Mutating an antibody Fv against a Spo0E family phosphatase

The starting design was an antibody Fv whose loops lay against a helical surface of its target, an aspartyl-phosphate phosphatase of the Spo0E family from Bacillales. All complexes described here were computer models, and all binding outcomes were predicted from them rather than measured.

Target sequence: MIGILINDMEQKEMQYLIKREMDEILFDLKDERIDHIVKRAMEERYKILFSLFKRVASPNDCLKYMRNSQCNEQKG

Starting design: VH: QITLKESGPTLVKPTQTLTLTCTFSGFSVGGLLSIASWIRQPPGKALEWLALIMGVDLEVNNPSLKSRLTVTKDTSKNQVVLTMTNMDPVDTATYYCARLNSYGGFDYWGQGTLVTVSS VL: DIQMTQSPSSLSTSVGDRVTITCRASQGISKNLAWYQQKPGKAPKLLIYEASSLQSGVASRFSGSGSGTDFTFTISSLQPEDVATYFCQQLNNLPLTFGQGTKLEIK

Structure prediction before any mutation:
């Protein structure tokens, strides 16, 4: 187990970067040209990123992210 | 079609632990973007949000009940489980499970189960 | 915590009348508001999401409007089957909170 100390600006930047990576994975998961084995690896990576996101974001921020992601998935 | 069904005891004695199970059909609780929630309603009173579980394992509980609630998923059975400790007569209510939709609302609810807490 | 206050607490009116129910949030919630219908012994039914969007399968006589703190739910022409209790709910902040409800009856 490794702990780090971060300030408010670093926390906001981590949230942004993690959300951006998660959004890219969700976008790629909709691509039918990508192999199923690769998609499974993307899903596992998404789970790790979400685990990190919940440690640097509030429960409200997590809920907002999840709802926005559901909406964007519907848009296709 | 998507359906939710609550199951568990209907009568509980004070101090006992309540365990309720919500079984989903037509929808996977194991999805990356799934959000499931427990909500209760005392007879003749307003709805009270209890907790939700989102994504893989992020549980969020109502602060007013924080130490009494646990929500878990069993993806192999497609179930979400509520555990509520130290039950009291004031906890008598109809307990619902519900799904939070992408646009912001509980679009599917179970039928509800009335749980009575008394000796 | 965001408190949701509905007005009126109860309402009795005639078939065909226009019904208006209001909901006020104790702080801004943008358009993160839903309206539900609940009949006795039944689970709530989602009618309106995002303050003004009609849920699939819900009759067009139901509508919603508002943003921020003040929201309105309208039934354009009351039908006998609309006798129920109506609730608003905010989804902007955890904990999620519901209005106390408005009981609608027919004269």
């Amino acid at each position: 187990m490794i702990g780090i100390l971060i300030n408010d600006m670093e926390q906001k930047e981590m949230q942004y970067l993690i959300k951006r990576e998660m959004d890219e994975i969700l976008f790629d998961l909709k691509d039918e040209r990508i192999d199923h084995i690769v998609k499974r690896a993307m899903e596992e990576r998404y789970k790790i990123l979400f685990s990190l996101f919940k440690r640097v974001a509030s429960p409200n921020d997590c809920l907002k992210y999840m709802r926005n992601s559901q909406c964007n998935e519907q848009k296709g | 079609q998507i359906t939710l069904k609550e199951s568990g005891p209907t009568l509980v004695k004070p101090t006992q632990t309540l365990t309720l199970t919500c079984t989903f059909s037509g929808f996977s609780v194991g999805g990356l973007l799934s959000i499931a929630s427990w909500i209760r309603q005392p007879p003749g009173k307003a709805l009270e949000w209890l907790a939700l579980i989102m994504g893989v394992d992020l549980e969020v509980n109502n602060p007013s009940l924080k130490s009494r609630l646990t929500v878990t998923k069993d993806t192999s059975k497609n179930q979400v489980v509520l555990t509520m400790t130290n039950m009291d007569p004031v906890d008598t209510a109809t307990y619902y499970c519900a799904r939070l939709n992408s646009y912001g609302g509980f679009d599917y609810w179970g039928q509800g189960t009335l749980v009575t807490v008394s000796s | 915590d965001i408190q949701m206050t509905q007005s009126p607490s109860s309402l009795s009116t005639s078939v065909g009348d226009r019904v208006t129910i209001t909901c006020r949030a104790s702080q801004g919630i943008s358009k993160n508001l839903a309206w539900y219908q609940q009949k006795p012994g039944k689970a709530p039914k989602l009618l309106i999401y995002e303050a003004s969007s009609l849920q699939s399968g819900v009759a067009s006589r139901f509508s919603g409007s508002g943003s921020g703190t003040d929201f309105t739910f309208t039934i354009s022409s009351l039908q006998p089957e609309d006798v129920a209790t109506y609730f608003c709910q905010q989804l902007n902040n955890l904990p999620l909170t519901f209005g106390q409800g408005t009981k609608l009856e027919i004269k």

Numbering runs sequentially along each chain, not by an antibody scheme, and binder residues are marked heavy or light.

In CDR-H1, heavy Leu32 rested on target Tyr46 and Lys47, while heavy Leu33 lay against target Met66, Ser69, Gln70 and Glu73. In CDR-H2, heavy Asp57 formed a salt bridge with target Lys54, heavy Leu58 covered target Phe50, Lys54 and Cys62, and heavy Val60 met target Pro59. Backbone hydrogen bonds joined heavy Leu33 and heavy Ser102 to target Gln70, light Leu91 to target Arg67, and light Leu94 to target Asn60. This design served as the initial parent sequence.

The first variant, heavy p.Leu33Arg + heavy p.Gly104Gln + light p.Leu91Asp, was predicted to weaken binding greatly. It put a charge in place of the well-packed heavy Leu33, and added bulk and another charge near target Arg67. No reliable complex emerged, so the damage could not be traced to one mutation.

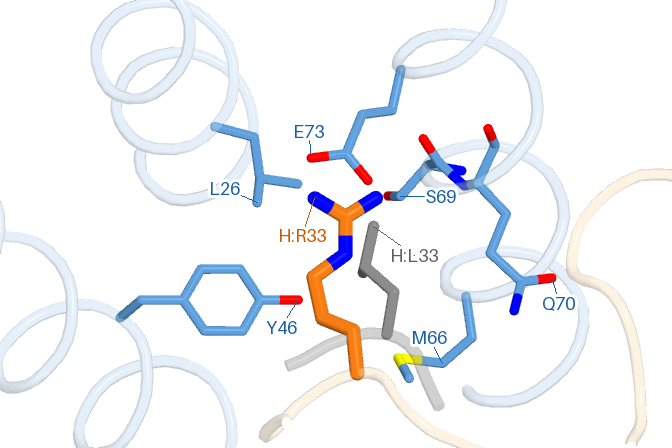
Heavy p.Leu33Arg overlaid on the parent pose near target Met66, Ser69, Gln70 and Glu73, with the old side chain gray, the new one orange and target residues blue. These views use one predicted model apiece and draw its polar contacts as dashes; the description keeps to bonds found in a majority of the models.

With heavy p.Val60Leu, computed binding went down sharply. The valine had rested on target Pro59, whereas the leucine variant could not be placed on the target with confidence. Both residues are hydrophobic, which suggested that this site was sensitive to side-chain length or shape.

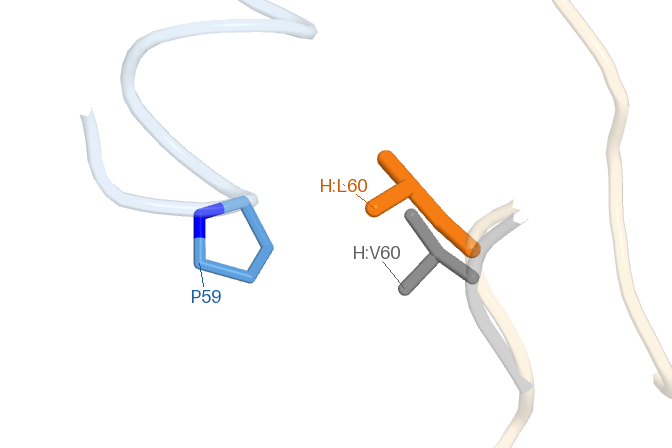
Heavy p.Val60Leu beside target Pro59.

Light p.Asn32Tyr was predicted to strengthen binding. The asparagine in CDR-L1 had only grazed target Arg67, but the tyrosine packed against it, probably because an aromatic ring offers arginine a broader surface. Contacts also changed farther away, with heavy Val56 gaining target Tyr46 and Phe50. This variant became the parent sequence.

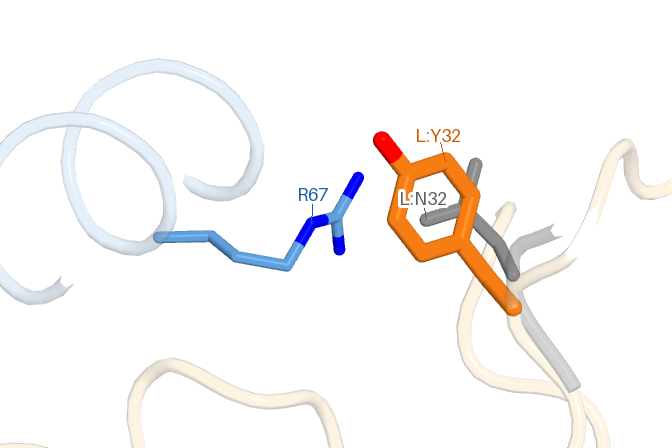
Light p.Asn32Tyr beside target Arg67.

The combination heavy p.Val56Thr + heavy p.Val60Ile + light p.Asn93Gln came out far behind in the prediction. It gave no dependable pose. Threonine introduced a hydroxyl where heavy Val56 had touched target Tyr46, Lys47 and Phe50, and isoleucine enlarged the residue facing target Pro59. Either might have been costly, as might the longer amide near target Asn60.

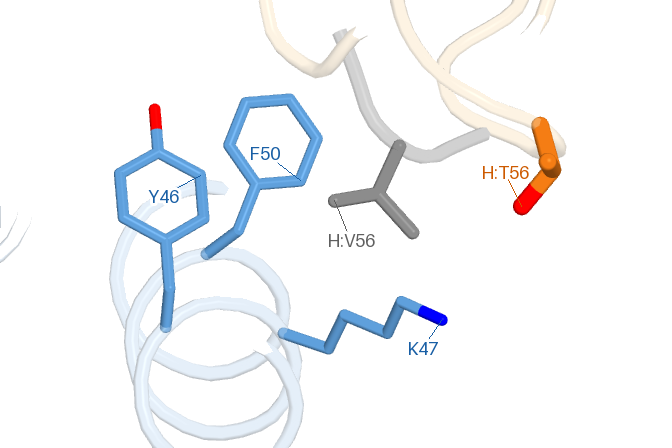
Heavy p.Val56Thr overlaid on the parent pose, with target Tyr46, Lys47 and Phe50.

Predicted binding was greatly reduced by heavy p.Leu33His. In the parent sequence, the leucine contacted target Leu26, Met66, Ser69, Gln70 and Glu73. Histidine settled against target Tyr65, Met66 and Ser69 and hydrogen-bonded to the backbone of that methionine, but both this position and heavy Ser102 lost their backbone bonds to target Gln70. The new polar contact apparently could not repay the loss of leucine's fit.

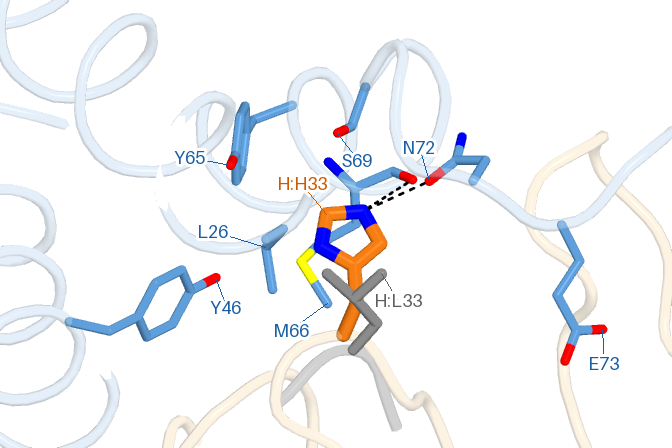
Heavy p.Leu33His among target Leu26, Tyr65, Met66, Ser69 and Glu73.

Light p.Leu94Ile was predicted to be harmful. Isoleucine kept the contacts with target Pro59 and Leu63 and the backbone bond to target Asn60, but no longer packed against that asparagine. Moving the branch closer to the backbone seemed enough to loosen the fit.

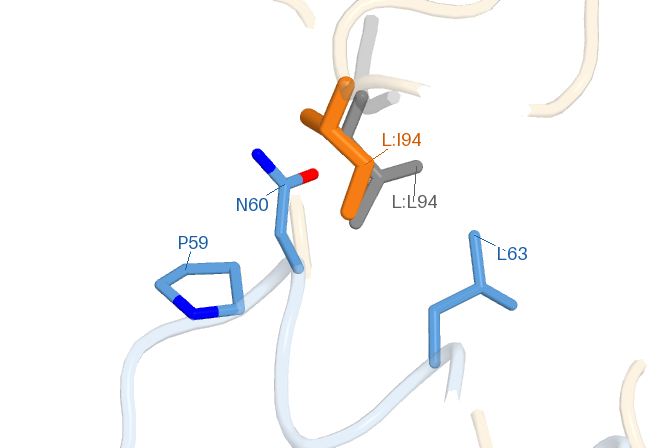
Light p.Leu94Ile with target Pro59, Asn60 and Leu63.

For heavy p.Ser34Gly + heavy p.Asp57Ser + light p.Leu91Tyr, computed binding fell steeply. The variant removed the charge that paired with target Lys54, placed a flexible glycine near target Met66 and added a large ring near target Arg67. Losing the salt bridge was a plausible cause, but the mutations were not separated and the pose was uncertain.

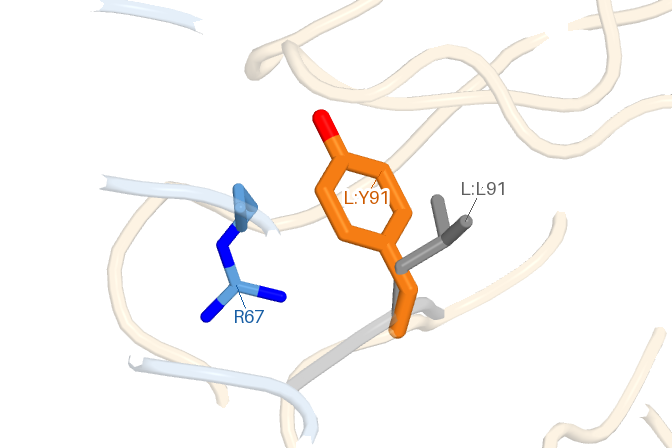
Light p.Leu91Tyr overlaid on the parent pose beside target Arg67.

Heavy p.Val60Lys + heavy p.Leu100Val + heavy p.Asn101His was predicted to weaken binding severely. No convincing complex was obtained. The two CDR-H3 residues had made only glancing contact, so suspicion fell on the long, charged lysine facing target Pro59, in keeping with the other replacements of heavy Val60.

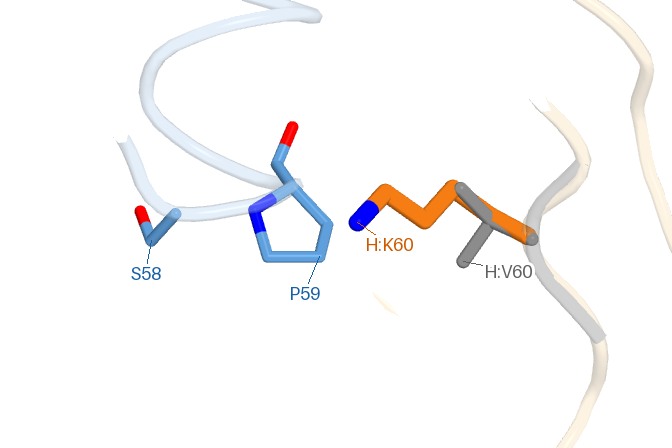
Heavy p.Val60Lys overlaid on the parent pose near target Ser58 and Pro59.

Heavy p.Leu58Tyr improved predicted binding. Tyrosine touched the same target residues as leucine, Phe50, Lys54 and Cys62, but its flat ring may have better matched the phenylalanine and the hydrocarbon stem of the lysine. Elsewhere, heavy Leu32 exchanged target Leu26 for target Glu43 and Lys47. The mutation was carried forward alongside light Tyr32.

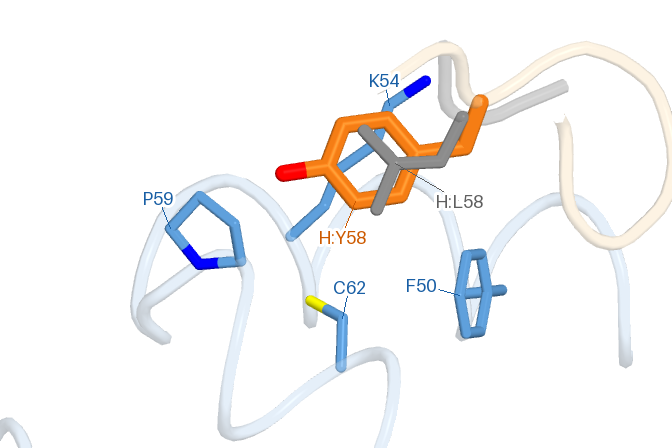
Heavy p.Leu58Tyr with target Phe50, Lys54, Pro59 and Cys62.

The variant heavy p.Ser102Ala came out behind in the prediction. The serine had come to form hydrogen bonds with target Arg67 as well as target Gln70. Alanine, lacking a hydroxyl, kept only the backbone bond to target Gln70, and its packing on that residue and target Cys71 apparently did not compensate.

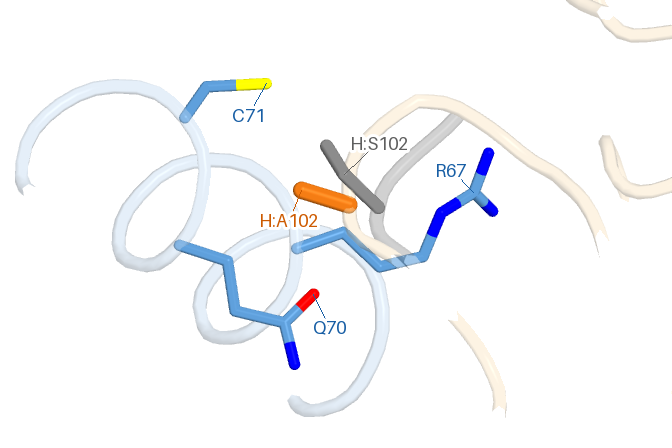
Heavy p.Ser102Ala with target Arg67, Gln70 and Cys71.

Heavy p.Leu33His + heavy p.Tyr58Asp + heavy p.Tyr103Trp was predicted to be very harmful. The model found no trustworthy placement. Besides repeating the unfavorable histidine, the variant replaced the ring on target Phe50 with a small acid and removed a tyrosine that had hydrogen-bonded to target Asn68.

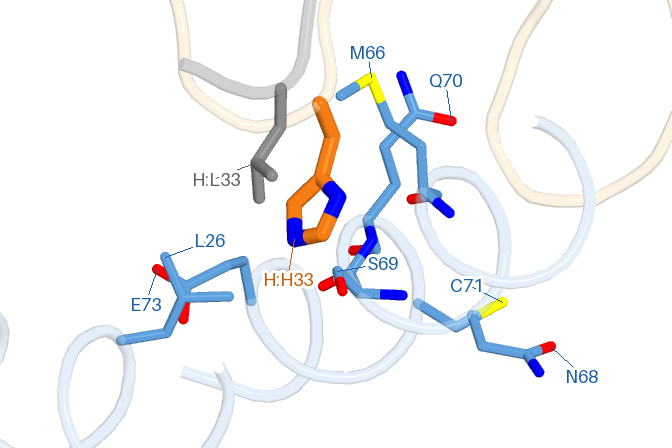
Heavy p.Leu33His overlaid on the parent pose near target Leu26, Met66, Ser69 and Gln70.

With heavy p.Ser102Ala + heavy p.Gly104Ile + light p.Tyr32Gln, computed binding went up. Heavy Ala102 now nestled against target Leu63, Met66 and Arg67 while keeping its backbone bond to target Gln70. Light Tyr32 had by then lost steady contact, whereas glutamine both packed on target Arg67 and hydrogen-bonded to it. Heavy Ile104 merely brushed target Gln74, but neighboring heavy Tyr103 gained target Gln70 and Cys71.

Because the alanine had been unfavorable alone, its effect appeared to depend on its companions. The glutamine may have taken over the polar contact with target Arg67, although no single mutation could be credited. All three entered the parent sequence.

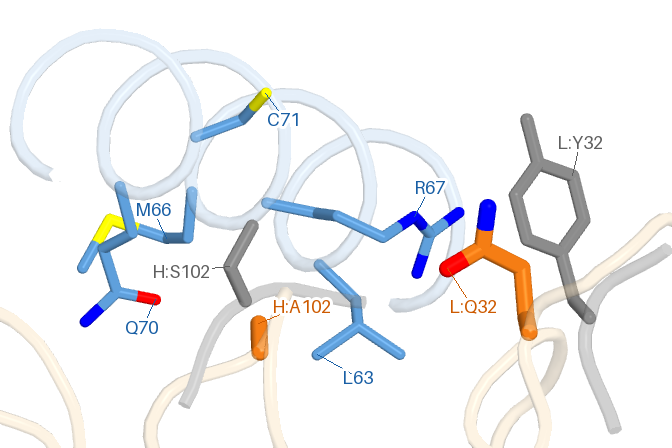
Heavy p.Ser102Ala and light p.Tyr32Gln with target Leu63, Met66, Arg67, Gln70 and Cys71.

After heavy p.Tyr58Phe, predicted binding was essentially unchanged. Phenylalanine retained target Phe50, Lys54 and Cys62 and also reached target Pro59, implying that the ring mattered more than the hydroxyl. The parent sequence kept tyrosine.

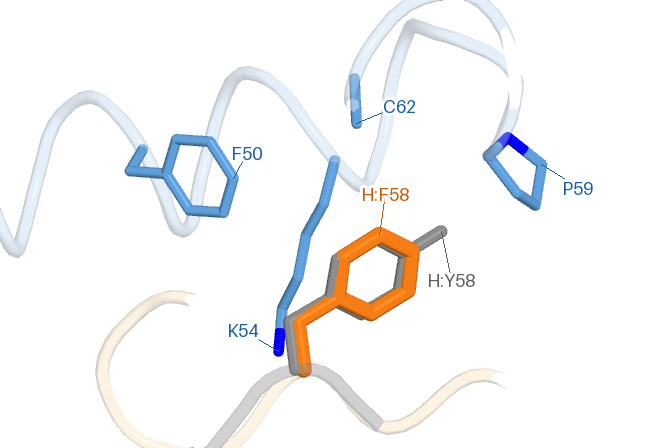
Heavy p.Tyr58Phe with target Phe50, Lys54, Pro59 and Cys62.

Heavy p.Met54Phe + heavy p.Leu100His + light p.Gln32Leu greatly reduced predicted binding. The Fv shifted on the target. Heavy Phe54 kept target Phe50 but traded target Cys62 for Met66, which heavy Leu33 no longer touched. Light Leu32 lost the hydrogen bond to target Arg67, and heavy His100 made little contact. Added bulk and the missing bond may both have contributed.

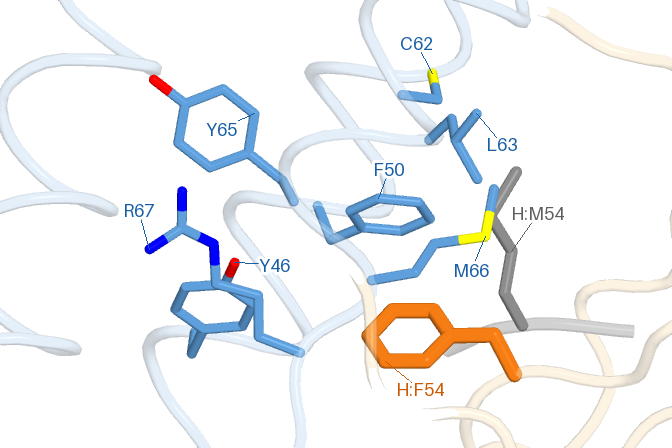
Heavy p.Met54Phe among target Phe50, Cys62, Leu63 and Met66.

The set heavy p.Gly55Pro + heavy p.Tyr58Pro + heavy p.Tyr103Arg finished far behind in the prediction. Heavy Pro58 retained only target Lys54, and heavy Arg103 only target Arg67. The salt bridge from heavy Asp57 and the backbone bond from heavy Ala102 also disappeared. Two aromatic surfaces were gone, and the prolines probably constrained CDR-H2 unfavorably.

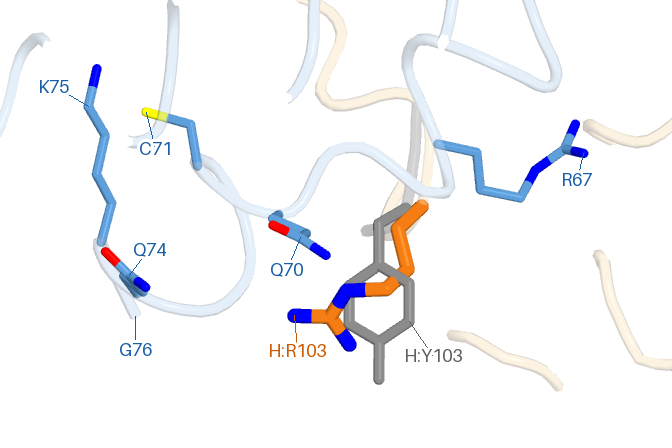
Heavy p.Tyr103Arg with target Arg67, Gln70, Cys71 and Gln74.

Light p.Asn93Asp was predicted to be harmless, with no clear gain. Aspartate packed against target Asn60, which asparagine had only skimmed, but this peripheral contact seemed to count for little. The mutation was not kept.

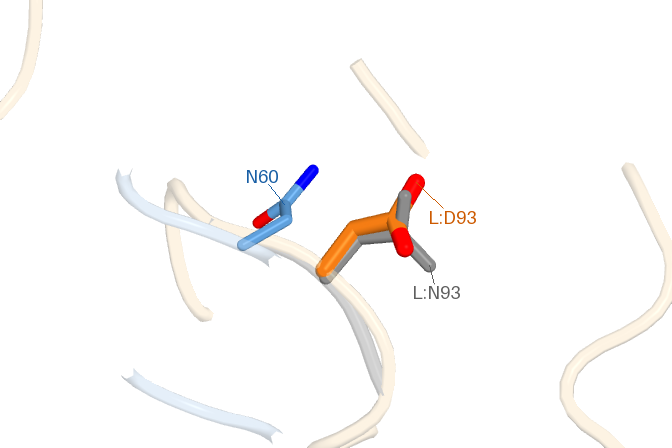
Light p.Asn93Asp beside target Asn60.

With heavy p.Gly55Asn + heavy p.Val56Ile + light p.Leu91Phe, computed binding dropped far below that of the parent sequence. The mutations enlarged residues beside target Phe50, Lys47 and Arg67, respectively. Crowding was possible, but without a reliable pose the contacts could not explain the result.

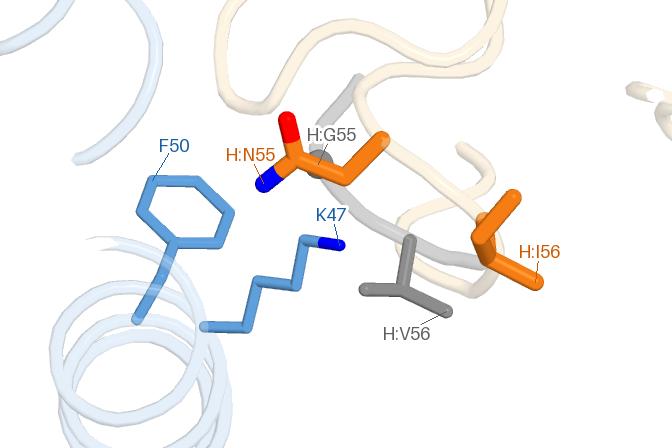
Heavy p.Val56Ile and heavy p.Gly55Asn overlaid on the parent pose near target Lys47 and Phe50.

The best design overall differed from the start by heavy p.Leu58Tyr + heavy p.Ser102Ala + heavy p.Gly104Ile + light p.Asn32Gln. It came out far ahead of the starting design in the prediction, with a confidently modeled interface.

Final design: VH: QITLKESGPTLVKPTQTLTLTCTFSGFSVGGLLSIASWIRQPPGKALEWLALIMGVDYEVNNPSLKSRLTVTKDTSKNQVVLTMTNMDPVDTATYYCARLNAYIGFDYWGQGTLVTVSS VL: DIQMTQSPSSLSTSVGDRVTITCRASQGISKQLAWYQQKPGKAPKLLIYEASSLQSGVASRFSGSGSGTDFTFTISSLQPEDVATYFCQQLNNLPLTFGQGTKLEIK

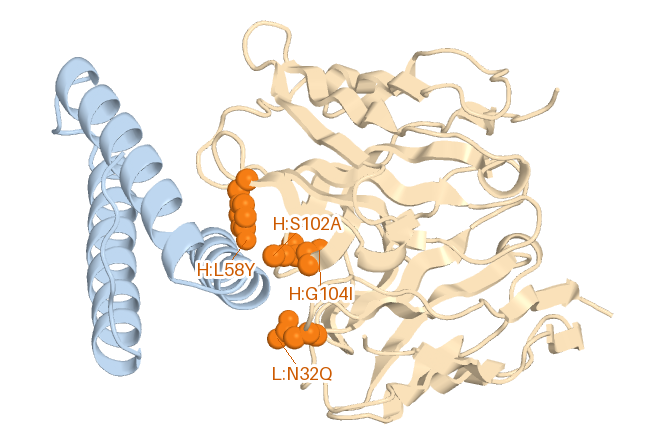
The whole final complex, with the target pale blue, the binder pale orange and side chains that differ from the start as orange spheres.

Against this target, the predictions favored leucine at heavy 33 beside target Met66 and Gln70, an aromatic ring at heavy 58 over target Phe50, Lys54 and Cys62, a compact valine at heavy 60 on target Pro59, and leucine at light 94 by target Asn60. Around target Arg67 and Gln70, they favored heavy Ala102, heavy Ile104 and the hydrogen-bonding light Gln32 as a group. The best models also retained the ring of heavy Tyr103 and the salt bridge from heavy Asp57 to target Lys54, though neither was tested alone.

The predictions argued against polar or charged replacements at heavy 33, larger residues at heavy 60, isoleucine at light 94 and alanine at heavy 102 without its companions. Less certainly, since they appeared only in combinations, prolines in CDR-H2 and acidic or aromatic residues at light 91 were also changes to avoid.